# Tuning a nanobody against a DUF86 protein

The target, a DUF86 domain-containing protein from Eubacteriales: MSKLEQSLRKLRELSGVSLDDYIKSEAIQDRIERNLQIAAQACIDIGSYVIADREYRTPSGYGDIFKILHEEGLLPSELAGAMKQAAGFRNILVHDYLDVDPEIVYESLSKVDDFRRFAEFVITWL

The starting nanobody: DVQLQASGGGSVQAGGSLRLSCVASQNIERFPLMGWYRQVPGSQRERVALIYKDQTHYAGSVEGRFTISRDNAKNSIYLQMNNLKPEDSAVYYCRAGSWGGYWGQGTQVTVSS

Backbone model:
């Protein structure tokens, strides 16, 4: 939880950066990418922990974690879909870093609210 | 599934103008980021112009000459290209953008000297 909260705070601070300044600064690009990866990984780790602790079915991949949480009534369908997409994008950032267009990473700042909503649901489970 | 259809290309003399259009099959309000890219055969596709909500960004080579705009009522983005140069000749593509996104099929722009 604390890594997720810290990364979300940093992403919110960085969301005030203009598109033009973002495109022109590799340092800002790297900070956003790092904090997005941290936030997504934290959500994956929390979801995996809850699934194992409650002995739900074994997920077939990171995206399936959020599907399971929805199947068990812990997470609404639309948020589970958003979290699945974020987990998929996290895999792209980790494995294909050089192939990711920076403007697509910048667009992900519009989805920080989904991570915050997920954190709010997690508090109700723990 | 979003389909993007780019149009408005053509042949013009240097110094001329063209306006490109990109129409989406779905409501473009769901895409905070959209943009125009171009490609010359044998080269990689390059960024030309971006629009993110109310913000814009342009490649240095086109700044001051090109203007990207968005019309949500028509489900479209546009690229106004003024003072065209032969080096602007390319196939132009629009892109809408969640998670690496959707590409249009492209429209050819040819600028003769």
């Amino acid at each position: 939880m604390s890594k997720l909260e810290q990364s979300l705070r940093k992403l919110r601070e960085l969301s005030g950066v203009s598109l033009d300044d973002y495109i022109k600064s590799e340092a800002i690009q790297d900070r956003i990418e790092r904090n997005l990866q941290i936030a997504a990984q934290a959500c994956i780790d929390i979801g995996s922990y809850v699934i194992a602790d409650r002995e739900y079915r074994t997920p077939s991949g990171y995206g399936d974690i959020f599907k399971i949480l929805h199947e068990e009534g812990l997470l609404p369908s639309e948020l589970a879909g958003a979290m699945k997409q974020a987990a998929g994008f996290r895999n792209i950032l980790v494995h294909d870093y050089l192939d990711v267009d920076p403007e697509i990473v910048y667009e992900s700042l519009s989805k920080v609210d989904d991570f915050r909503r997920f954190a709010e649901f997690v508090i109700t489970w723990l | 599934d979003v389909q993007l259809q780019a149009s408005g290309g053509g042949s013009v003399q240097a110094g001329g103008s063209l306006r490109l259009s990109c129409v989406a099959s779905q409501n473009i309000e769901r895409f905070p980021l959209m943009g125009w890219y171009r490609q010359v055969p044998g080269s990689q596709r390059e960024r030309v112009a971006l629009i993110y909500k109310d913000q814009t960004h342009y490649a240095g080579s086109v700044e001051g000459r090109f203007t990207i705009s968005r019309d949500n009522a028509k489900n479209s983005i546009y690229l106004q290209m003024n003072n065209l140069k032969p080096e602007d000749s390319a196939v132009y593509y629009c892109r809408a953008g969640s998670w690496g996104g959707y590409w249009g099929q492209g429209t050819q722009v040819t600028v003769s000297s």

Residues are numbered sequentially along each chain, not by an antibody scheme. Every structure and effect on binding here was computed rather than measured.

The site was mostly helical. The nanobody's CDR2 lay against target S18, L19, D20, I23 and Y106, and its CDR1 against target E103, I104 and E107. Binder Y37, R47 and R95 converged on target E103, while binder W99 nestled among target Q85, A86, F89, S108 and K111. Each variant was made from the best design so far, the incumbent.

## 1. P32L and S98E

Binder P32 rested against target E107, and S98 hydrogen-bonded to target K111. This variant was predicted to leave the nanobody less able to bind.

E98 formed a salt bridge with K111, but L32 only grazed target E107 and S110. The new charge pair apparently was not enough.

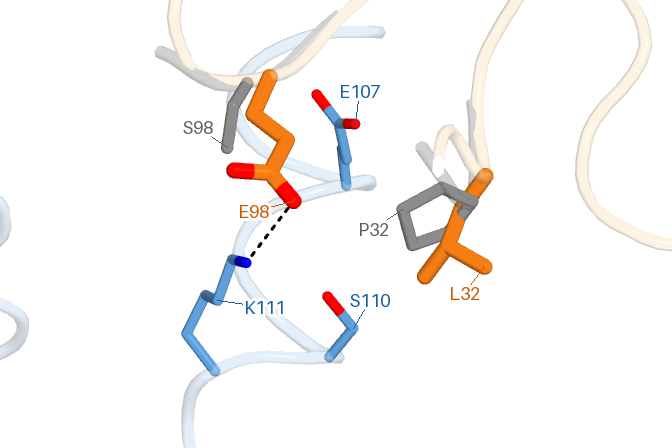
S98E and P32L beside target E107, S110 and K111, with old side chains gray, new ones orange and target residues blue. Each close-up shows one of several predicted models, with close polar atoms joined by dashes; only those that persist from model to model count as bonds in the text.

## 2. L33Y and G100T

Binder L33 lay against target E103, I104 and E107, while G100 brushed I104. The computed verdict: a large impairment.

The variant could not be placed reliably on the target. Crowding by either larger residue may have been responsible.

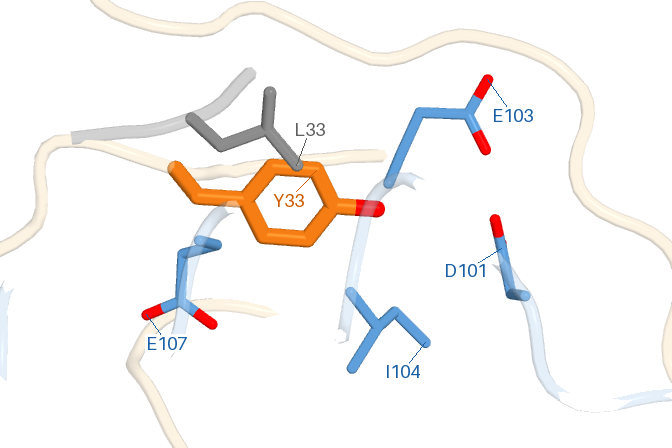
L33Y beside target D101, E103, I104 and E107.

## 3. E29D, P32S and G97I

Binder E29 had no stable contact, P32 met target E107, and G97 skimmed target I104 and E107. With these mutations, predicted binding improved, and the variant became the incumbent.

I97 packed against target E103, I104 and E107, and S32 added a hydrogen bond to target S110. These gains may have outweighed losses that included binder R95's salt bridge to E103.

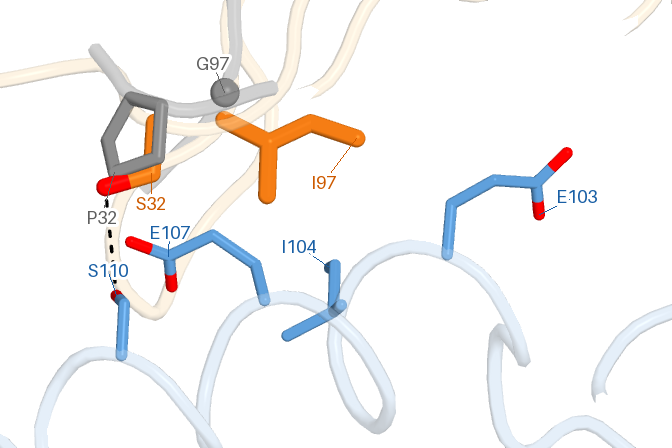
G97I and P32S beside target E103, I104, E107 and S110.

## 4. R30I and S32G

Binder R30 grazed target E107 and K111, while S32 touched E107 and hydrogen-bonded to target S110. The pair was expected to weaken binding.

G32 traded those contacts for a backbone hydrogen bond to E107, and I30 stayed peripheral. Removing a positive charge near an acidic patch may have hurt, though neither mutation was tested alone.

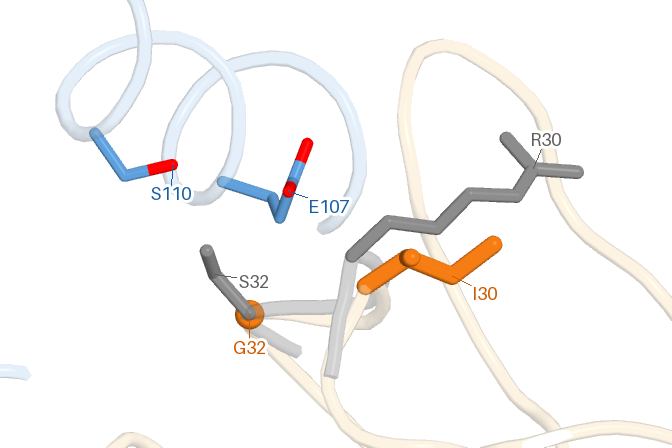
S32G and R30I beside target E107 and S110.

## 5. Y52L and S98E

Binder Y52 leaned on target Y106 and S110, and S98 hydrogen-bonded to target K111. The modelled effect: a severe setback.

No dependable binding arrangement emerged. Leucine may have been a poor substitute for a flat ring against Y106, although S98E had also featured in an earlier decline.

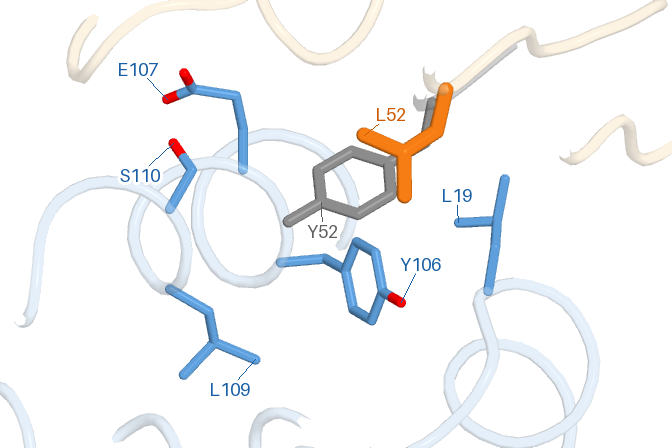
Y52L beside target L19, Y106 and S110.

## 6. R30K, Q55N and G100D

Binder Q55 touched target S18 and hydrogen-bonded to the target's L19 backbone, while binder R30 and G100 made only glancing contacts. When these mutations were introduced, predicted binding fell steeply.

N55, one carbon shorter, lost the hydrogen bond, perhaps for lack of reach. D100 found no steady partner, and binder S98 lost its bond to target K111.

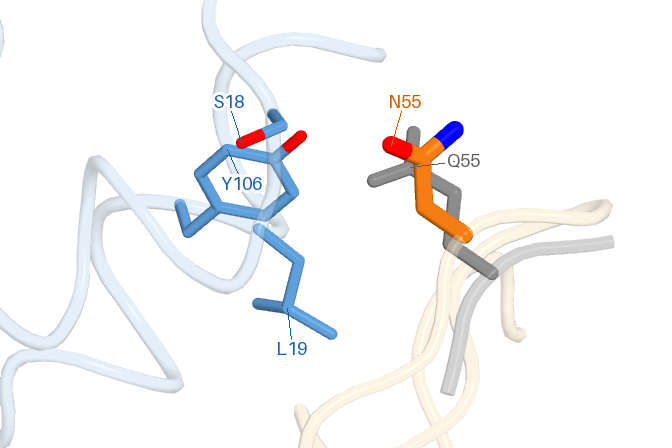
Q55N beside target S18, L19 and Y106.

## 7. Y52I, S98H and W99L

Binder Y52 met target Y106 and S110, S98 bonded to target K111, and W99 filled a pocket including target L36, F89 and F115. The variant was predicted to be far less able to bind.

I52 still reached Y106, but H98 lost the K111 bond and L99 packed only against target Q85. Emptying that hydrophobic pocket probably contributed.

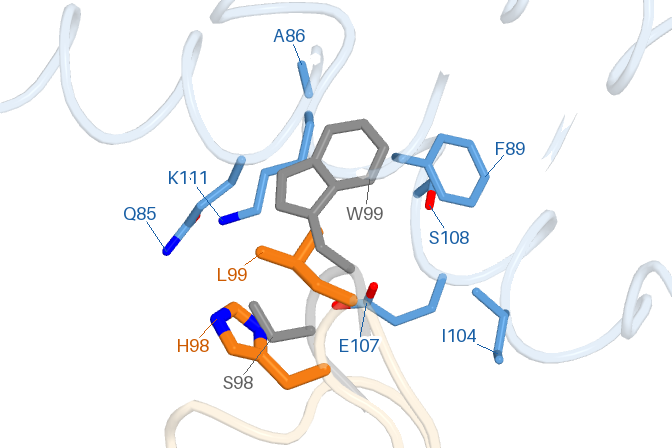
W99L and S98H beside target Q85, F89, E107 and K111.

## 8. Y52I, T56R and G101L

Binder Y52 sat against target Y106 and S110, T56 skimmed target L19 and D20, and binder G101 brushed target I104. The forecast for binding: much worse.

The complex was too uncertain to reveal a cause, though once again the ring at position 52 was gone.

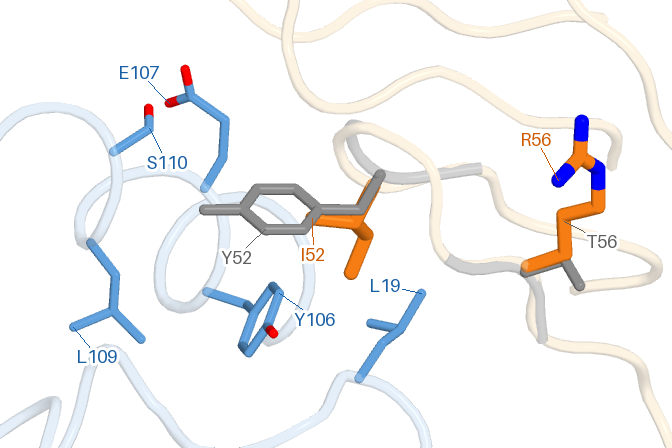
Y52I and T56R, laid onto the earlier design's pose, with target L19, Y106 and S110.

## 9. S32G, Y52F and G101S

Binder S32 contacted target E107 and S110, Y52 met target Y106 and S110, and binder G101 grazed target I104. With all three changed, modelled binding improved, giving a new incumbent.

F52 kept the ring's contacts, suggesting the hydroxyl was dispensable. G32's backbone bonded to E107, S101 stayed marginal, and binder R95 regained its salt bridge to target E103. S32G had now accompanied both a loss and a gain, so its own contribution remained unclear.

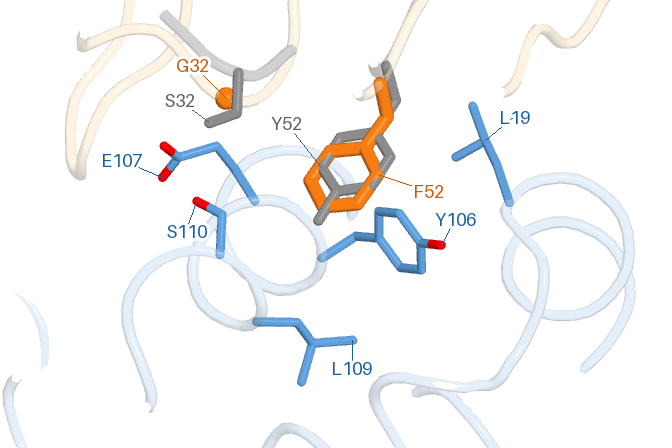
Y52F and S32G beside target Y106, E107 and S110.

## 10. G32Y and Q55F

Binder G32's backbone bonded to target E107, and Q55 hydrogen-bonded to target L19 and Y106. This variant was expected to bind far more weakly.

Y32 lay against target E107 and S110, and F55 against target V17 and S18. However, those hydrogen bonds vanished, as did binder W99's backbone bond to E107. Aromatic packing seemingly could not replace them.

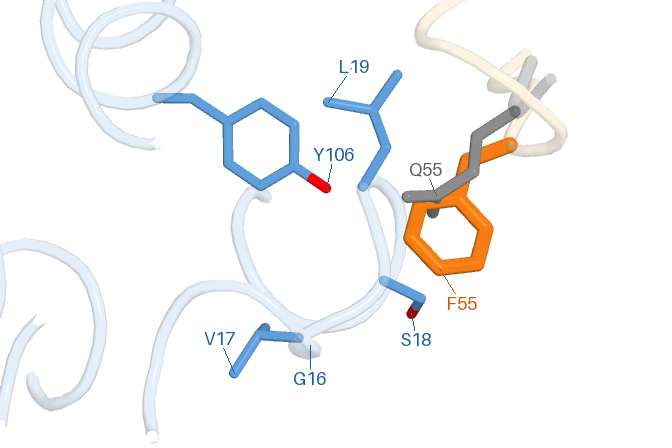
Q55F beside target V17, S18, L19 and Y106.

## 11. H57N, I97N and S101G

Binder H57 touched target L19 and I23 and bonded to D20. Binder I97 covered target E103, I104 and E107, while S101 brushed I104. The predicted result: a major impairment.

No trustworthy pose was found. Small, polar asparagines plausibly suited the greasy L19, I23 and I104 poorly.

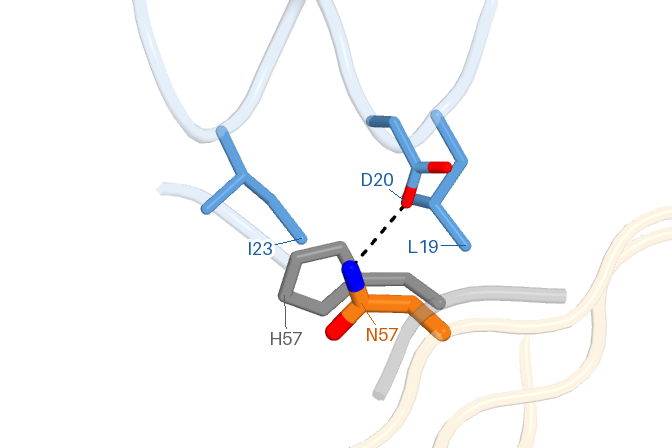
H57N beside target L19, D20 and I23.

## 12. I97V and W99Y

Binder I97 lay across target E103, I104 and E107, and W99 occupied the pocket by target F89. When both were replaced, computed binding declined.

V97 kept the same partners. Y99 retained much of the pocket but missed target L36 and F115, suggesting that tryptophan's larger ring system mattered.

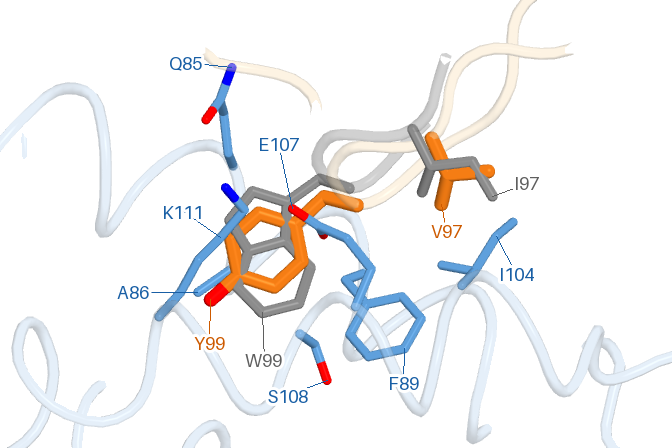
W99Y and I97V beside target Q85, F89, I104 and E107.

## 13. F52I, I97R and S98T

Binder F52 met target Y106 and S110, I97 covered target I104 and its neighboring glutamates, and S98 bonded to target K111. The trio was predicted to leave the nanobody much less able to bind.

Its placement was unreliable. Arginine might seem suited to those glutamates, but any benefit may have been swamped by lost nonpolar packing.

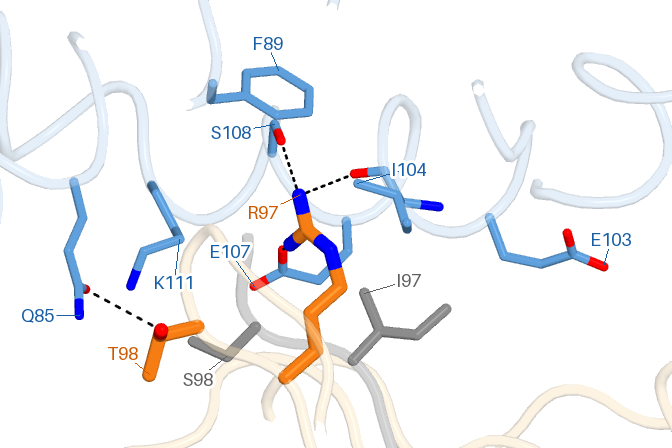
I97R and S98T beside target E103, I104, E107 and K111.

## 14. G32E and L33D

Binder G32 bonded to target E107, and L33 rested on target E103 and E107. The computed effect: a large loss.

No convincing complex emerged. Placing acidic side chains opposite the target's glutamates probably caused repulsion.

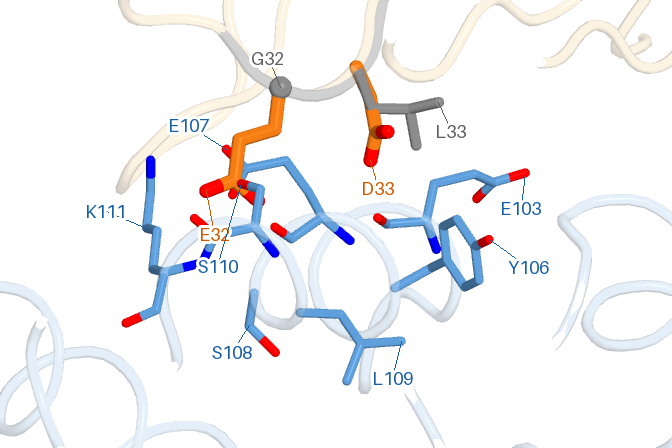
L33D and G32E, laid onto the earlier design's pose, with target E103, E107 and S110.

## 15. D54E and H57W

Binder D54 had no lasting contact, while H57 touched target L19 and I23 and hydrogen-bonded to D20. With both mutations, predicted binding improved, and this variant took over as incumbent.

W57 preserved those interactions and also packed against D20, while binder R47 gained packing with target E103. E54 remained unengaged, making the broader ring the likelier, though unproven, cause.

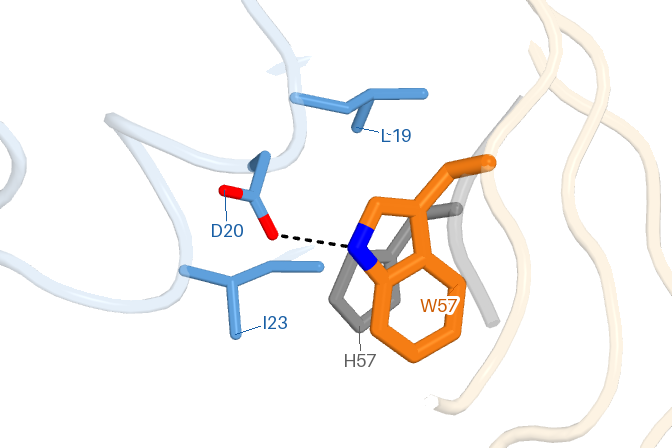
H57W beside target L19, D20 and I23.

## 16. G32D and W57H

Binder G32 bonded to target E107, and W57 covered target L19, D20 and I23. The variant was expected to bind much less well.

D32 bonded to target S110 instead, H57 lost the packing against D20, and binder Q55 lost its bond to target Y106. Histidine had served in earlier incumbents, so the acid near E107 probably added to the damage.

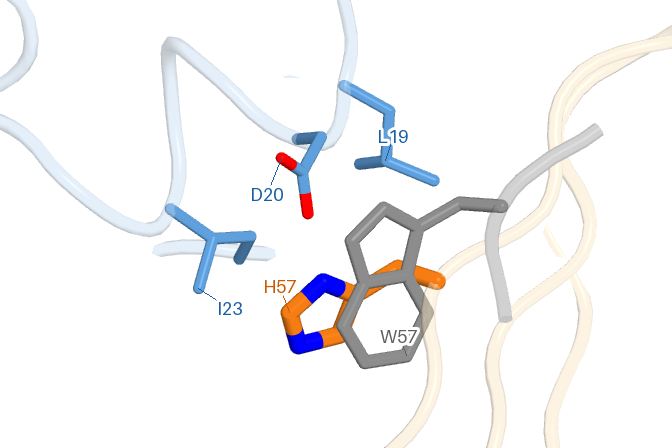
W57H beside target L19, D20 and I23.

## 17. L33Y, L50M and Q55W

Binder L33 touched target E103 and E107, L50 touched target L19, and Q55 bonded to target L19 and Y106. The modelled outcome: a steep decline.

With no reliable pose, crowding and lost hydrogen bonds remained only plausible explanations.

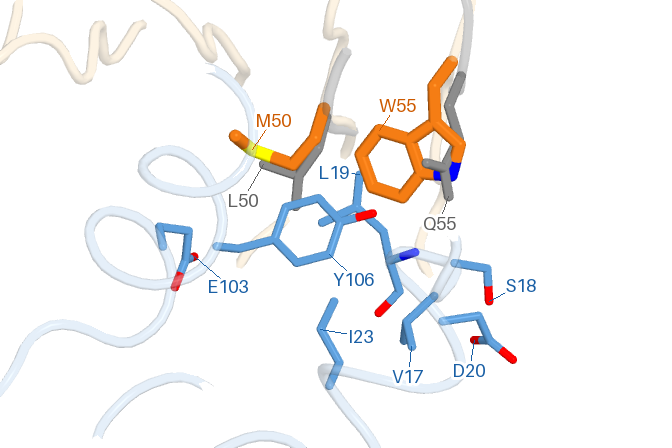
Q55W and L50M, laid onto the earlier design's pose, with target S18, L19, I23 and Y106.

## What this target wants

Variant 15 was the best design overall: DVQLQASGGGSVQAGGSLRLSCVASQNIDRFGLMGWYRQVPGSQRERVALIFKEQTWYAGSVEGRFTISRDNAKNSIYLQMNNLKPEDSAVYYCRAISWGSYWGQGTQVTVSS

It carried E29D, P32G, Y52F, D54E, H57W, G97I and G101S. Its interface was modelled with confidence, and it was predicted to bind far better than the starting nanobody.

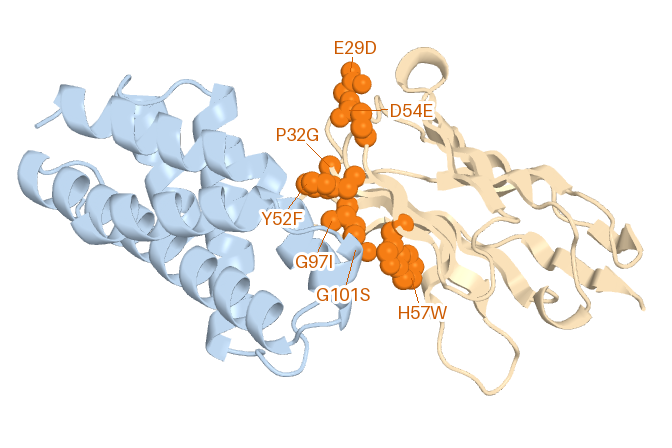
The final complex, with the target pale blue, the binder pale orange and side chains that differ from the start as orange spheres.

Mutations always came in groups, so individual preferences are inferences. The predictions favored tryptophan at binder position 99 for the pocket by target L36, F89 and F115, and another at 57 over target L19, D20 and I23. They also favored an aromatic ring at binder 52 against target Y106, isoleucine at 97 over target I104, and keeping the leucines at 33 and 50.

Around that packing, the favored designs kept binder Q55 for the target's L19 backbone and binder S98 for target K111. Binder Y37, R47 and R95, never varied, supplied partners for target E103.

The predictions argued for a small residue at binder 32, and against acidic or aromatic side chains at 32 and 33, shrinking W99, or trading Q55's hydrogen bonds for bulk.